# Side-chain swaps in a minibinder against YoeB

The binder covered a patch of YoeB, a putative bacterial mRNA interferase, made up of the N-terminal strand, one face of a helix, and an acidic loop leading into another strand. The 74-residue starting design paired its first strand with that N-terminal strand and rested its first helix against the loop.

Target sequence: MRILKLTLNAKQDLAHWKQTDNQRYEKIKRMLEQICISPKTGIGKPEALKYEWSGYWSRRIDKKNRLVYRFDDDFIYLAQAKGHYPSPPDELTLEDHDFNNSGNKISISK

Starting binder: MNYSKRARIKIKVFKQVIKHPKASKQMKRTARKALKLVKAGKPIPESHGILVIYGDKKIDVYIKGELLILPKNQ

A model of the two together, with the target as the first chain:
Amino acid sequence: MRILKLTLNAKQDLAHWKQTDNQRYEKIKRMLEQICISPKTGIGKPEALKYEWSGYWSRRIDKKNRLVYRFDDDFIYLAQAKGHYPSPPDELTLEDHDFNNSGNKISISK
Amino acid sequence: MNYSKRARIKIKVFKQVIKHPKASKQMKRTARKALKLVKAGKPIPESHGILVIYGDKKIDVYIKGELLILPKNQ
Repeated sequence: MRILKLTLNAKQDLAHWKQTDNQRYEKIKRMLEQICISPKTGIGKPEALKYEWSGYWSRRIDKKNRLVYRFDDDFIYLAQAKGHYPSPPDELTLEDHDFNNSGNKISISK
Repeated sequence: MNYSKRARIKIKVFKQVIKHPKASKQMKRTARKALKLVKAGKPIPESHGILVIYGDKKIDVYIKGELLILPKNQ
């Protein structure tokens, strides 16, 4: 079981669901439990992303919304929990510095 | 025994849950089962409903939908 880390964008997305659609929020938490156990397999049609999102994975929350994440041996790094990619990834950077306290910025696009 | 980084974090987290005065009996019971599995190098079943979120200053621990917030530094 991996441990979950959130970007600032992912925190905002989860807060949005908790405030506006608690049923969706609970579904997303169950999906995150599965992702932490098995990042490449499970519910939501796991898909390895390409191009500027290379190294990331997605899962379907519903028609309009995706979970977007990457992982290493220890952590799941959740980048997005709302919307459909590809979108400009400005929220994947150091404002959530605990994710990349090791000195790595995740900069996508541009 | 040498544990992985994620195993060391989980061991510390579950020990904190077990002794936490606000943790329910159900949370403590599940944390004890999970701790035993981690120490044995065994997978934690999805049925335990465990999610550990490593935040800036806090660790959020969900066990079967019940939330406990822990300080990140012991």

All structures and binding outcomes here were computed, and none was measured. Each variant was made from the best design so far, called the reference, and compared with it.

Variant 1. Following L51M/K72G, the complex was predicted to be about equally stable. Binder Leu51, in the first strand, had nestled against target Leu4, Leu32 and Glu33, and methionine kept the last two. Binder position 72 made no steady contact either way. Elsewhere, a contact with target Met1 and a hydrogen bond to target Gln34 disappeared. A flexible nonpolar side chain seemed acceptable at 51, but the starting design remained the reference.

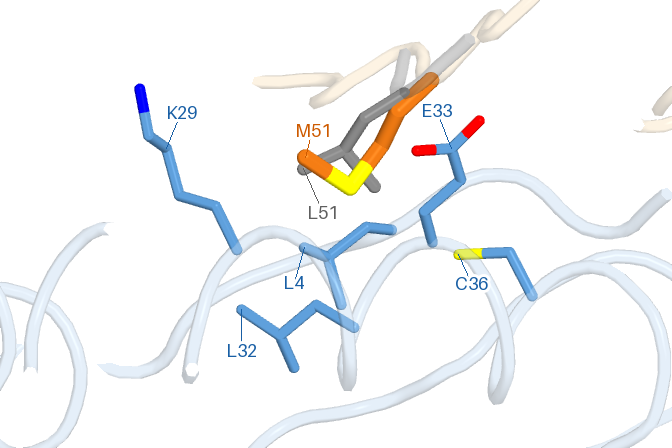
L51M near target Leu4, Leu32 and Glu33, with the old side chain gray, the new one orange and target residues blue. In every panel, a dashed line is a polar contact in that particular model; the text counts only contacts that most of the models share.

Variant 2. R6A versus the reference, in predicted binding: a large advantage to the variant. Arg6, in the binder's first helix, had touched target Asp73 and Asp74 and hydrogen-bonded to the Asp73 backbone, but it also lay close to target Arg2. Alanine gave up Asp73 while keeping the packing and backbone hydrogen bond with Asp74. Relief from repulsion between the two arginines probably outweighed the lost contacts. R6A was carried forward.

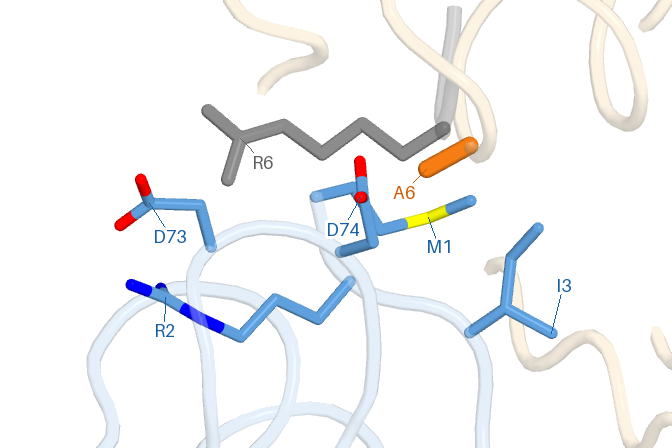
R6A beside target Arg2, Asp73 and Asp74.

Variant 3. The modelled interface after I53K was plausibly far less stable. Binder Ile53, in the first strand, lay against target Leu4 and Leu6, and lysine reached the same pair. The contacts alone did not explain the drop, though putting a charge beside two leucines and losing a strand-favoring branched residue could both be costly.

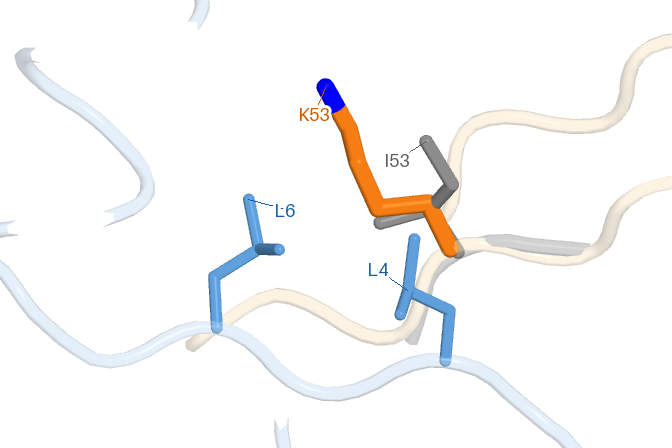
I53K against target Leu4 and Leu6.

Variant 4. Following L51E/Y62F, the complex was predicted to be far less stable. In the reference, binder Leu51 touched two target leucines and Glu33, while Tyr62, on the binder's second strand, hydrogen-bonded to target Tyr25 and leaned on Lys29. The variant could not be placed reliably, so its contacts were unknown. Glutamate would bring negative charge to a greasy site beside another acid, and phenylalanine would lack the bonding hydroxyl. Either might have hurt.

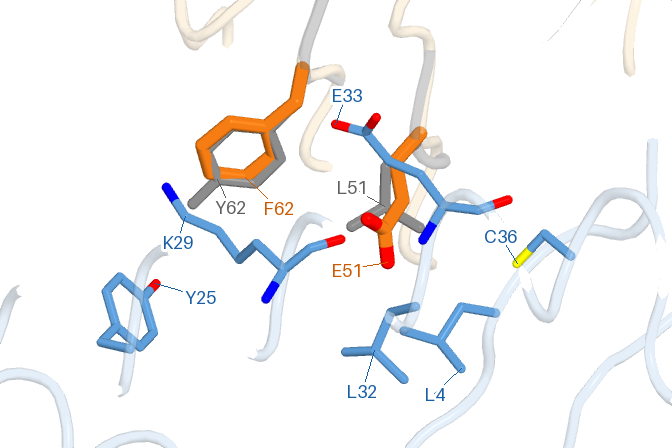
L51E/Y62F laid onto the earlier design's pose, near target Leu4, Tyr25, Lys29, Leu32 and Glu33.

Variant 5. K10L/Y54E versus the reference: the predicted binding advantage went to the variant. In the binder's first helix, Leu10 lost lysine's hydrogen bond to the target Met1 backbone but still touched Met1 and Ile3, natural partners for a nonpolar residue. On the binder strand, Glu54 traded tyrosine's packing against target Ile3 and Lys5 for a salt bridge to that lysine, keeping the backbone bond to target Leu4. Neither swap could be credited alone, and both joined the reference.

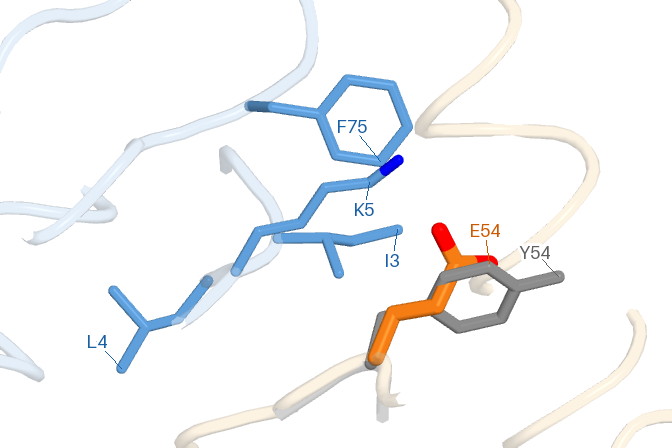
Y54E among target Ile3, Leu4, Lys5 and Phe75.

Variant 6. After E54A, the computed interface was plausibly as stable as before. Alanine preserved the backbone bond to target Leu4 and dropped the salt bridge to target Lys5. The bridge therefore seemed to add little, perhaps because water competes well for surface charges. Glu54 stayed.

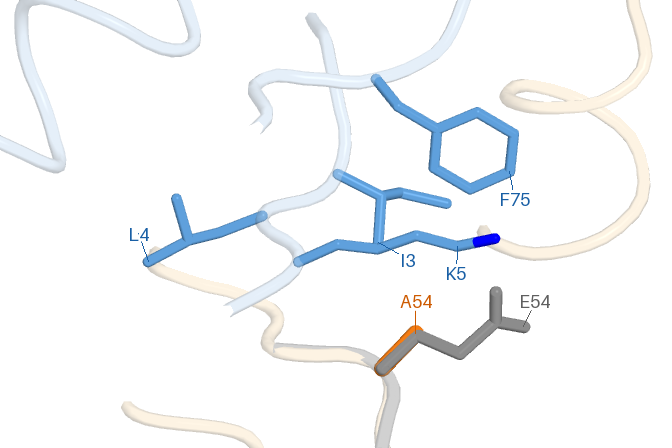
E54A next to target Leu4 and Lys5.

Variant 7. Following I9M/L51F, the complex was predicted to be less stable. Binder Met9, in the first helix, kept isoleucine's contact with target Ile3 but lost Phe75. Binder Phe51 retained leucine's partners and added target Cys36. Elsewhere, the binder gained contacts with target Asp74, Lys5 and Lys11, while its Glu46 let go of target Gln34. The bulky ring may have shifted the fit, although the methionine could also have been responsible.

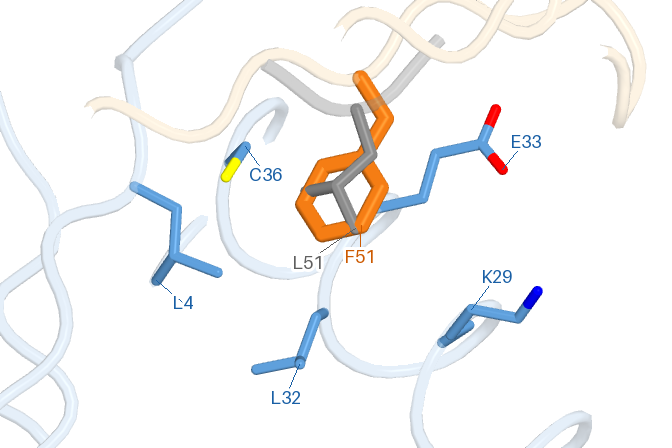
L51F with target Leu4, Leu32, Glu33 and Cys36.

Variant 8. I9V versus the reference, in predicted binding: a tie. The shorter valine still met target Ile3 but no longer reached Phe75, suggesting that this contact was dispensable and was unlikely by itself to explain the previous loss. The reference kept Ile9.

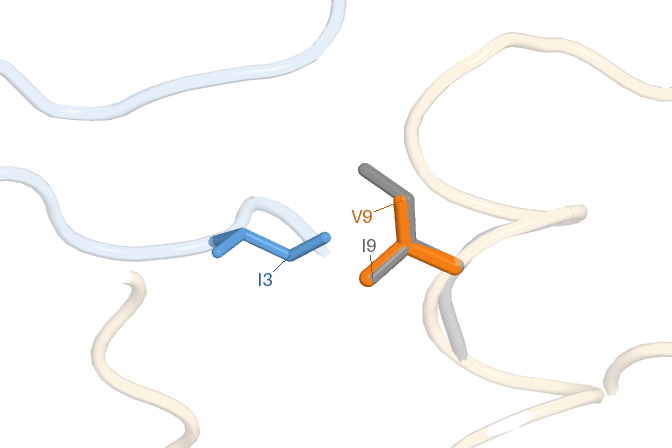
I9V beside target Ile3, with the old binder laid onto the new pose.

Variant 9. The modelled interface after K5L/G49N was plausibly just as stable. Leucine at binder position 5, in the first helix, stayed against target Phe75 but lost the backbone hydrogen bond to Asp74. In a binder loop, Gly49 had only grazed target Glu33, whereas asparagine hydrogen-bonded to it. The changes may have cancelled or both been minor, and neither was kept.

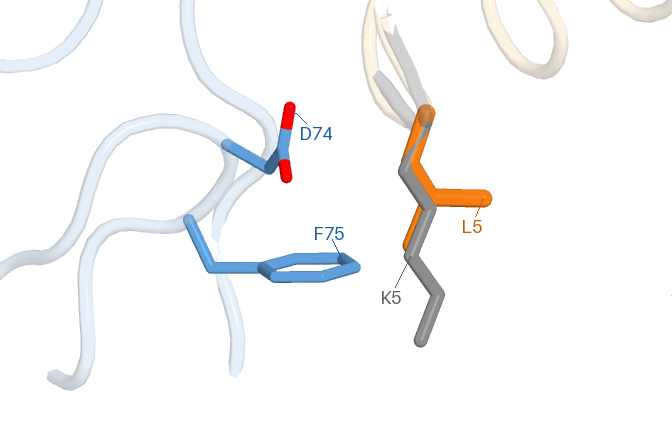
K5L near target Asp74 and Phe75.

Variant 10. Following G49R/V52F, the predicted stability of the complex was about the same. Binder Arg49 formed a salt bridge with target Glu33 but also pressed against the like-charged Arg30, possibly offsetting the attraction. On the binder strand, Phe52 kept valine's contact with target Ile3 and backbone bond to Leu4, but lost Met1. Binder Leu51 also slipped off target Glu33. The reference stood.

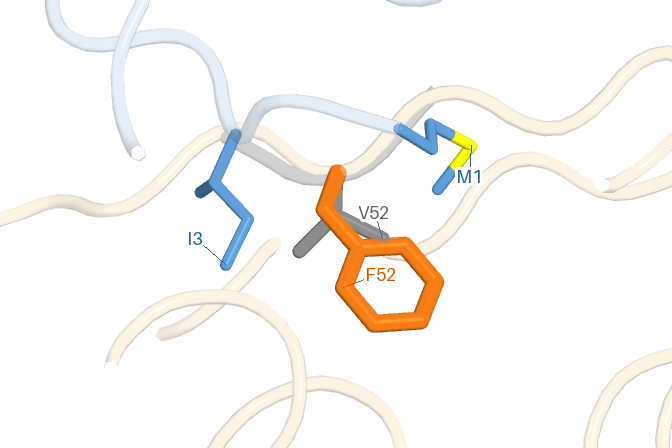
V52F alongside target Met1 and Ile3.

Variant 11. K5R/E54I against the reference came out as a tie in computed binding. Binder Arg5 held the backbone bond to target Asp74 but left Phe75. Binder Ile54 replaced the salt bridge with packing against target Ile3, Lys5 and Phe75. Acidic, small and branched residues had now fared alike at 54, perhaps because all preserved the backbone pairing with target Leu4.

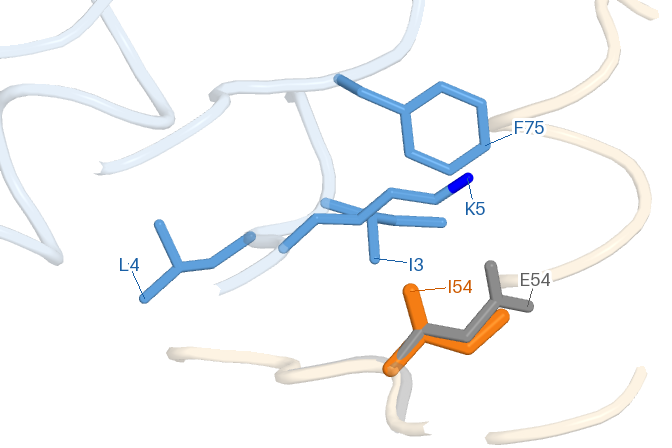
E54I near target Ile3, Leu4, Lys5 and Phe75, with the old binder laid onto the new pose.

Variant 12. After T30I/Y62F, the predicted interface was plausibly as stable as before. Position 30, in the binder's second helix, had no lasting target contact with either residue. Binder Phe62 still leaned on target Lys29 without the hydrogen bond to Tyr25. The hydroxyl thus appeared optional, pointing to L51E as the likelier cause of the loss in variant 4.

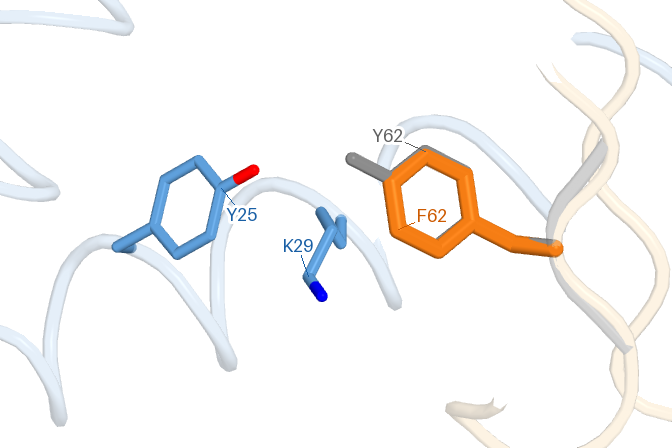
Y62F by target Tyr25 and Lys29.

Variant 13. Following S4N, the complex was expected to be about equally stable. Binder Ser4, just before the first helix, brushed target Asp74, and asparagine brushed Asp73 as well. Such glancing contacts were probably too slight to matter.

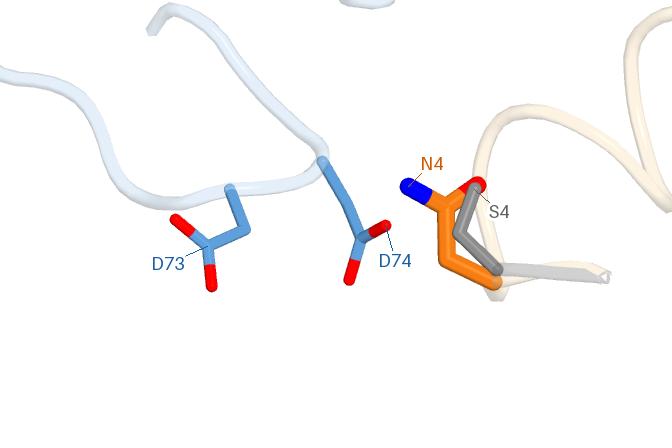
S4N near target Asp73 and Asp74, with the old binder laid onto the new pose.

Variant 14. I44R/L51A versus the reference, in predicted binding: a large advantage to the reference. Binder loop position 44 touched target Met1 before and after, but Ala51 lost target Leu4 and Leu32, keeping only Glu33. The hydrogen bond to target Gln34 also went, while contacts appeared with target Ile3 and Lys11. An underfilled hydrophobic site was a likely explanation, though the new charge beside Met1 may have contributed.

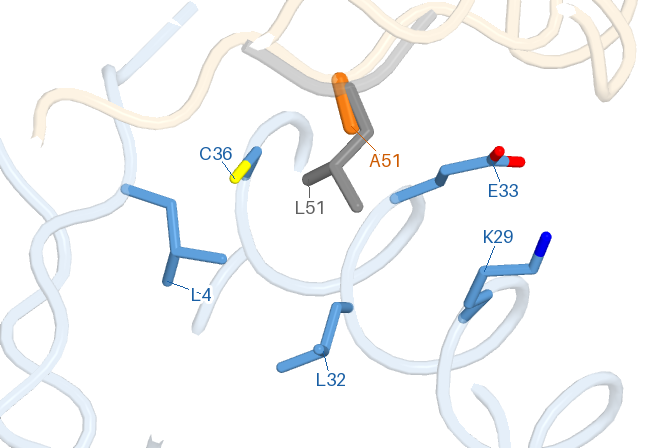
L51A facing target Leu4, Leu32 and Glu33.

Variant 15. The modelled interface after A6V/L51I was plausibly much less stable. Binder Val6 gained target Ile3 but lost the backbone bond to Asp74, and binder Ile9 came away from target Phe75. Binder Ile51 kept leucine's partners and added target Lys29. Both new side chains branch close to the backbone, which may have disturbed the fit, but their effects could not be separated.

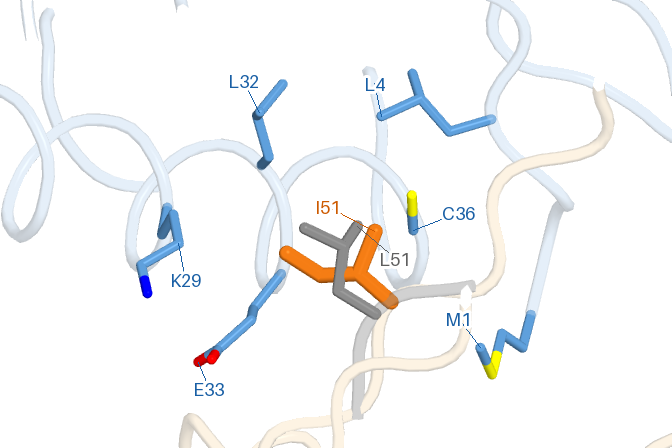
L51I among target Leu4, Lys29, Leu32 and Glu33.

Variant 16. Following L10I, the complex was predicted to be about as stable. Isoleucine covered target Met1 and Ile3 as leucine had, so this patch seemed to accept either shape. Meanwhile, binder Ala6 picked up target Ile3, and binder Glu46 lost its hydrogen bond to target Gln34. Leu10 stayed.

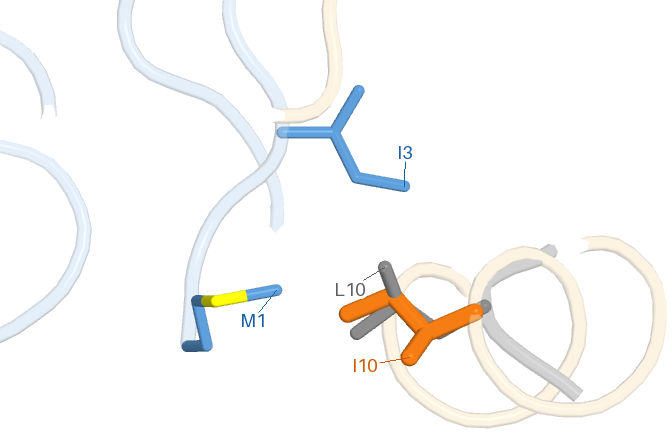
L10I against target Met1 and Ile3.

Variant 17. K5L/K15E versus the reference, in computed binding: a tie. Binder Leu5 again kept target Phe75 and lost the backbone bond to Asp74, this time with no new bond to compensate, suggesting that it mattered little. The charge reversal at binder position 15, farther along the helix, involved no steady target contact.

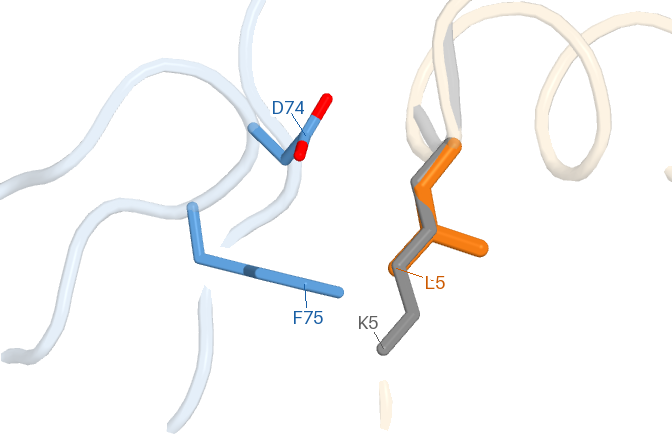
K5L beside target Asp74 and Phe75.

The best design overall was variant 5, carrying R6A/K10L/Y54E. It had a confidently modelled interface and was predicted to bind far better than the start.

Final binder: MNYSKAARILIKVFKQVIKHPKASKQMKRTARKALKLVKAGKPIPESHGILVIEGDKKIDVYIKGELLILPKNQ

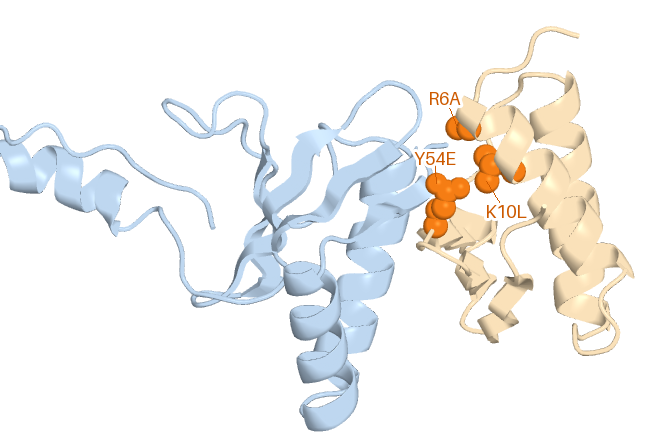
The whole final complex, with the target pale blue, the binder pale orange and the R6A/K10L/Y54E side chains as orange spheres.

The predictions favored a binder that paired with target Leu4 through the backbones of positions 52 and 54, with nonpolar side chains alongside: Ile53 over target Leu4 and Leu6, and leucine, or perhaps methionine, at 51 beside target Leu32. On the binder helix, they favored a small, uncharged alanine at 6 and aliphatic residues at 9 and 10, covering target Ile3 and Met1. Binder positions 4, 5, 49, 52, 54 and 62 allowed some variety, and extra salt bridges or hydrogen bonds brought no evident gain by themselves. The clearest things to avoid were arginine at 6, near target Arg2, and lysine at 53. Glutamate, alanine, phenylalanine and isoleucine at 51 also looked unfavorable, although each was tried only alongside a second swap.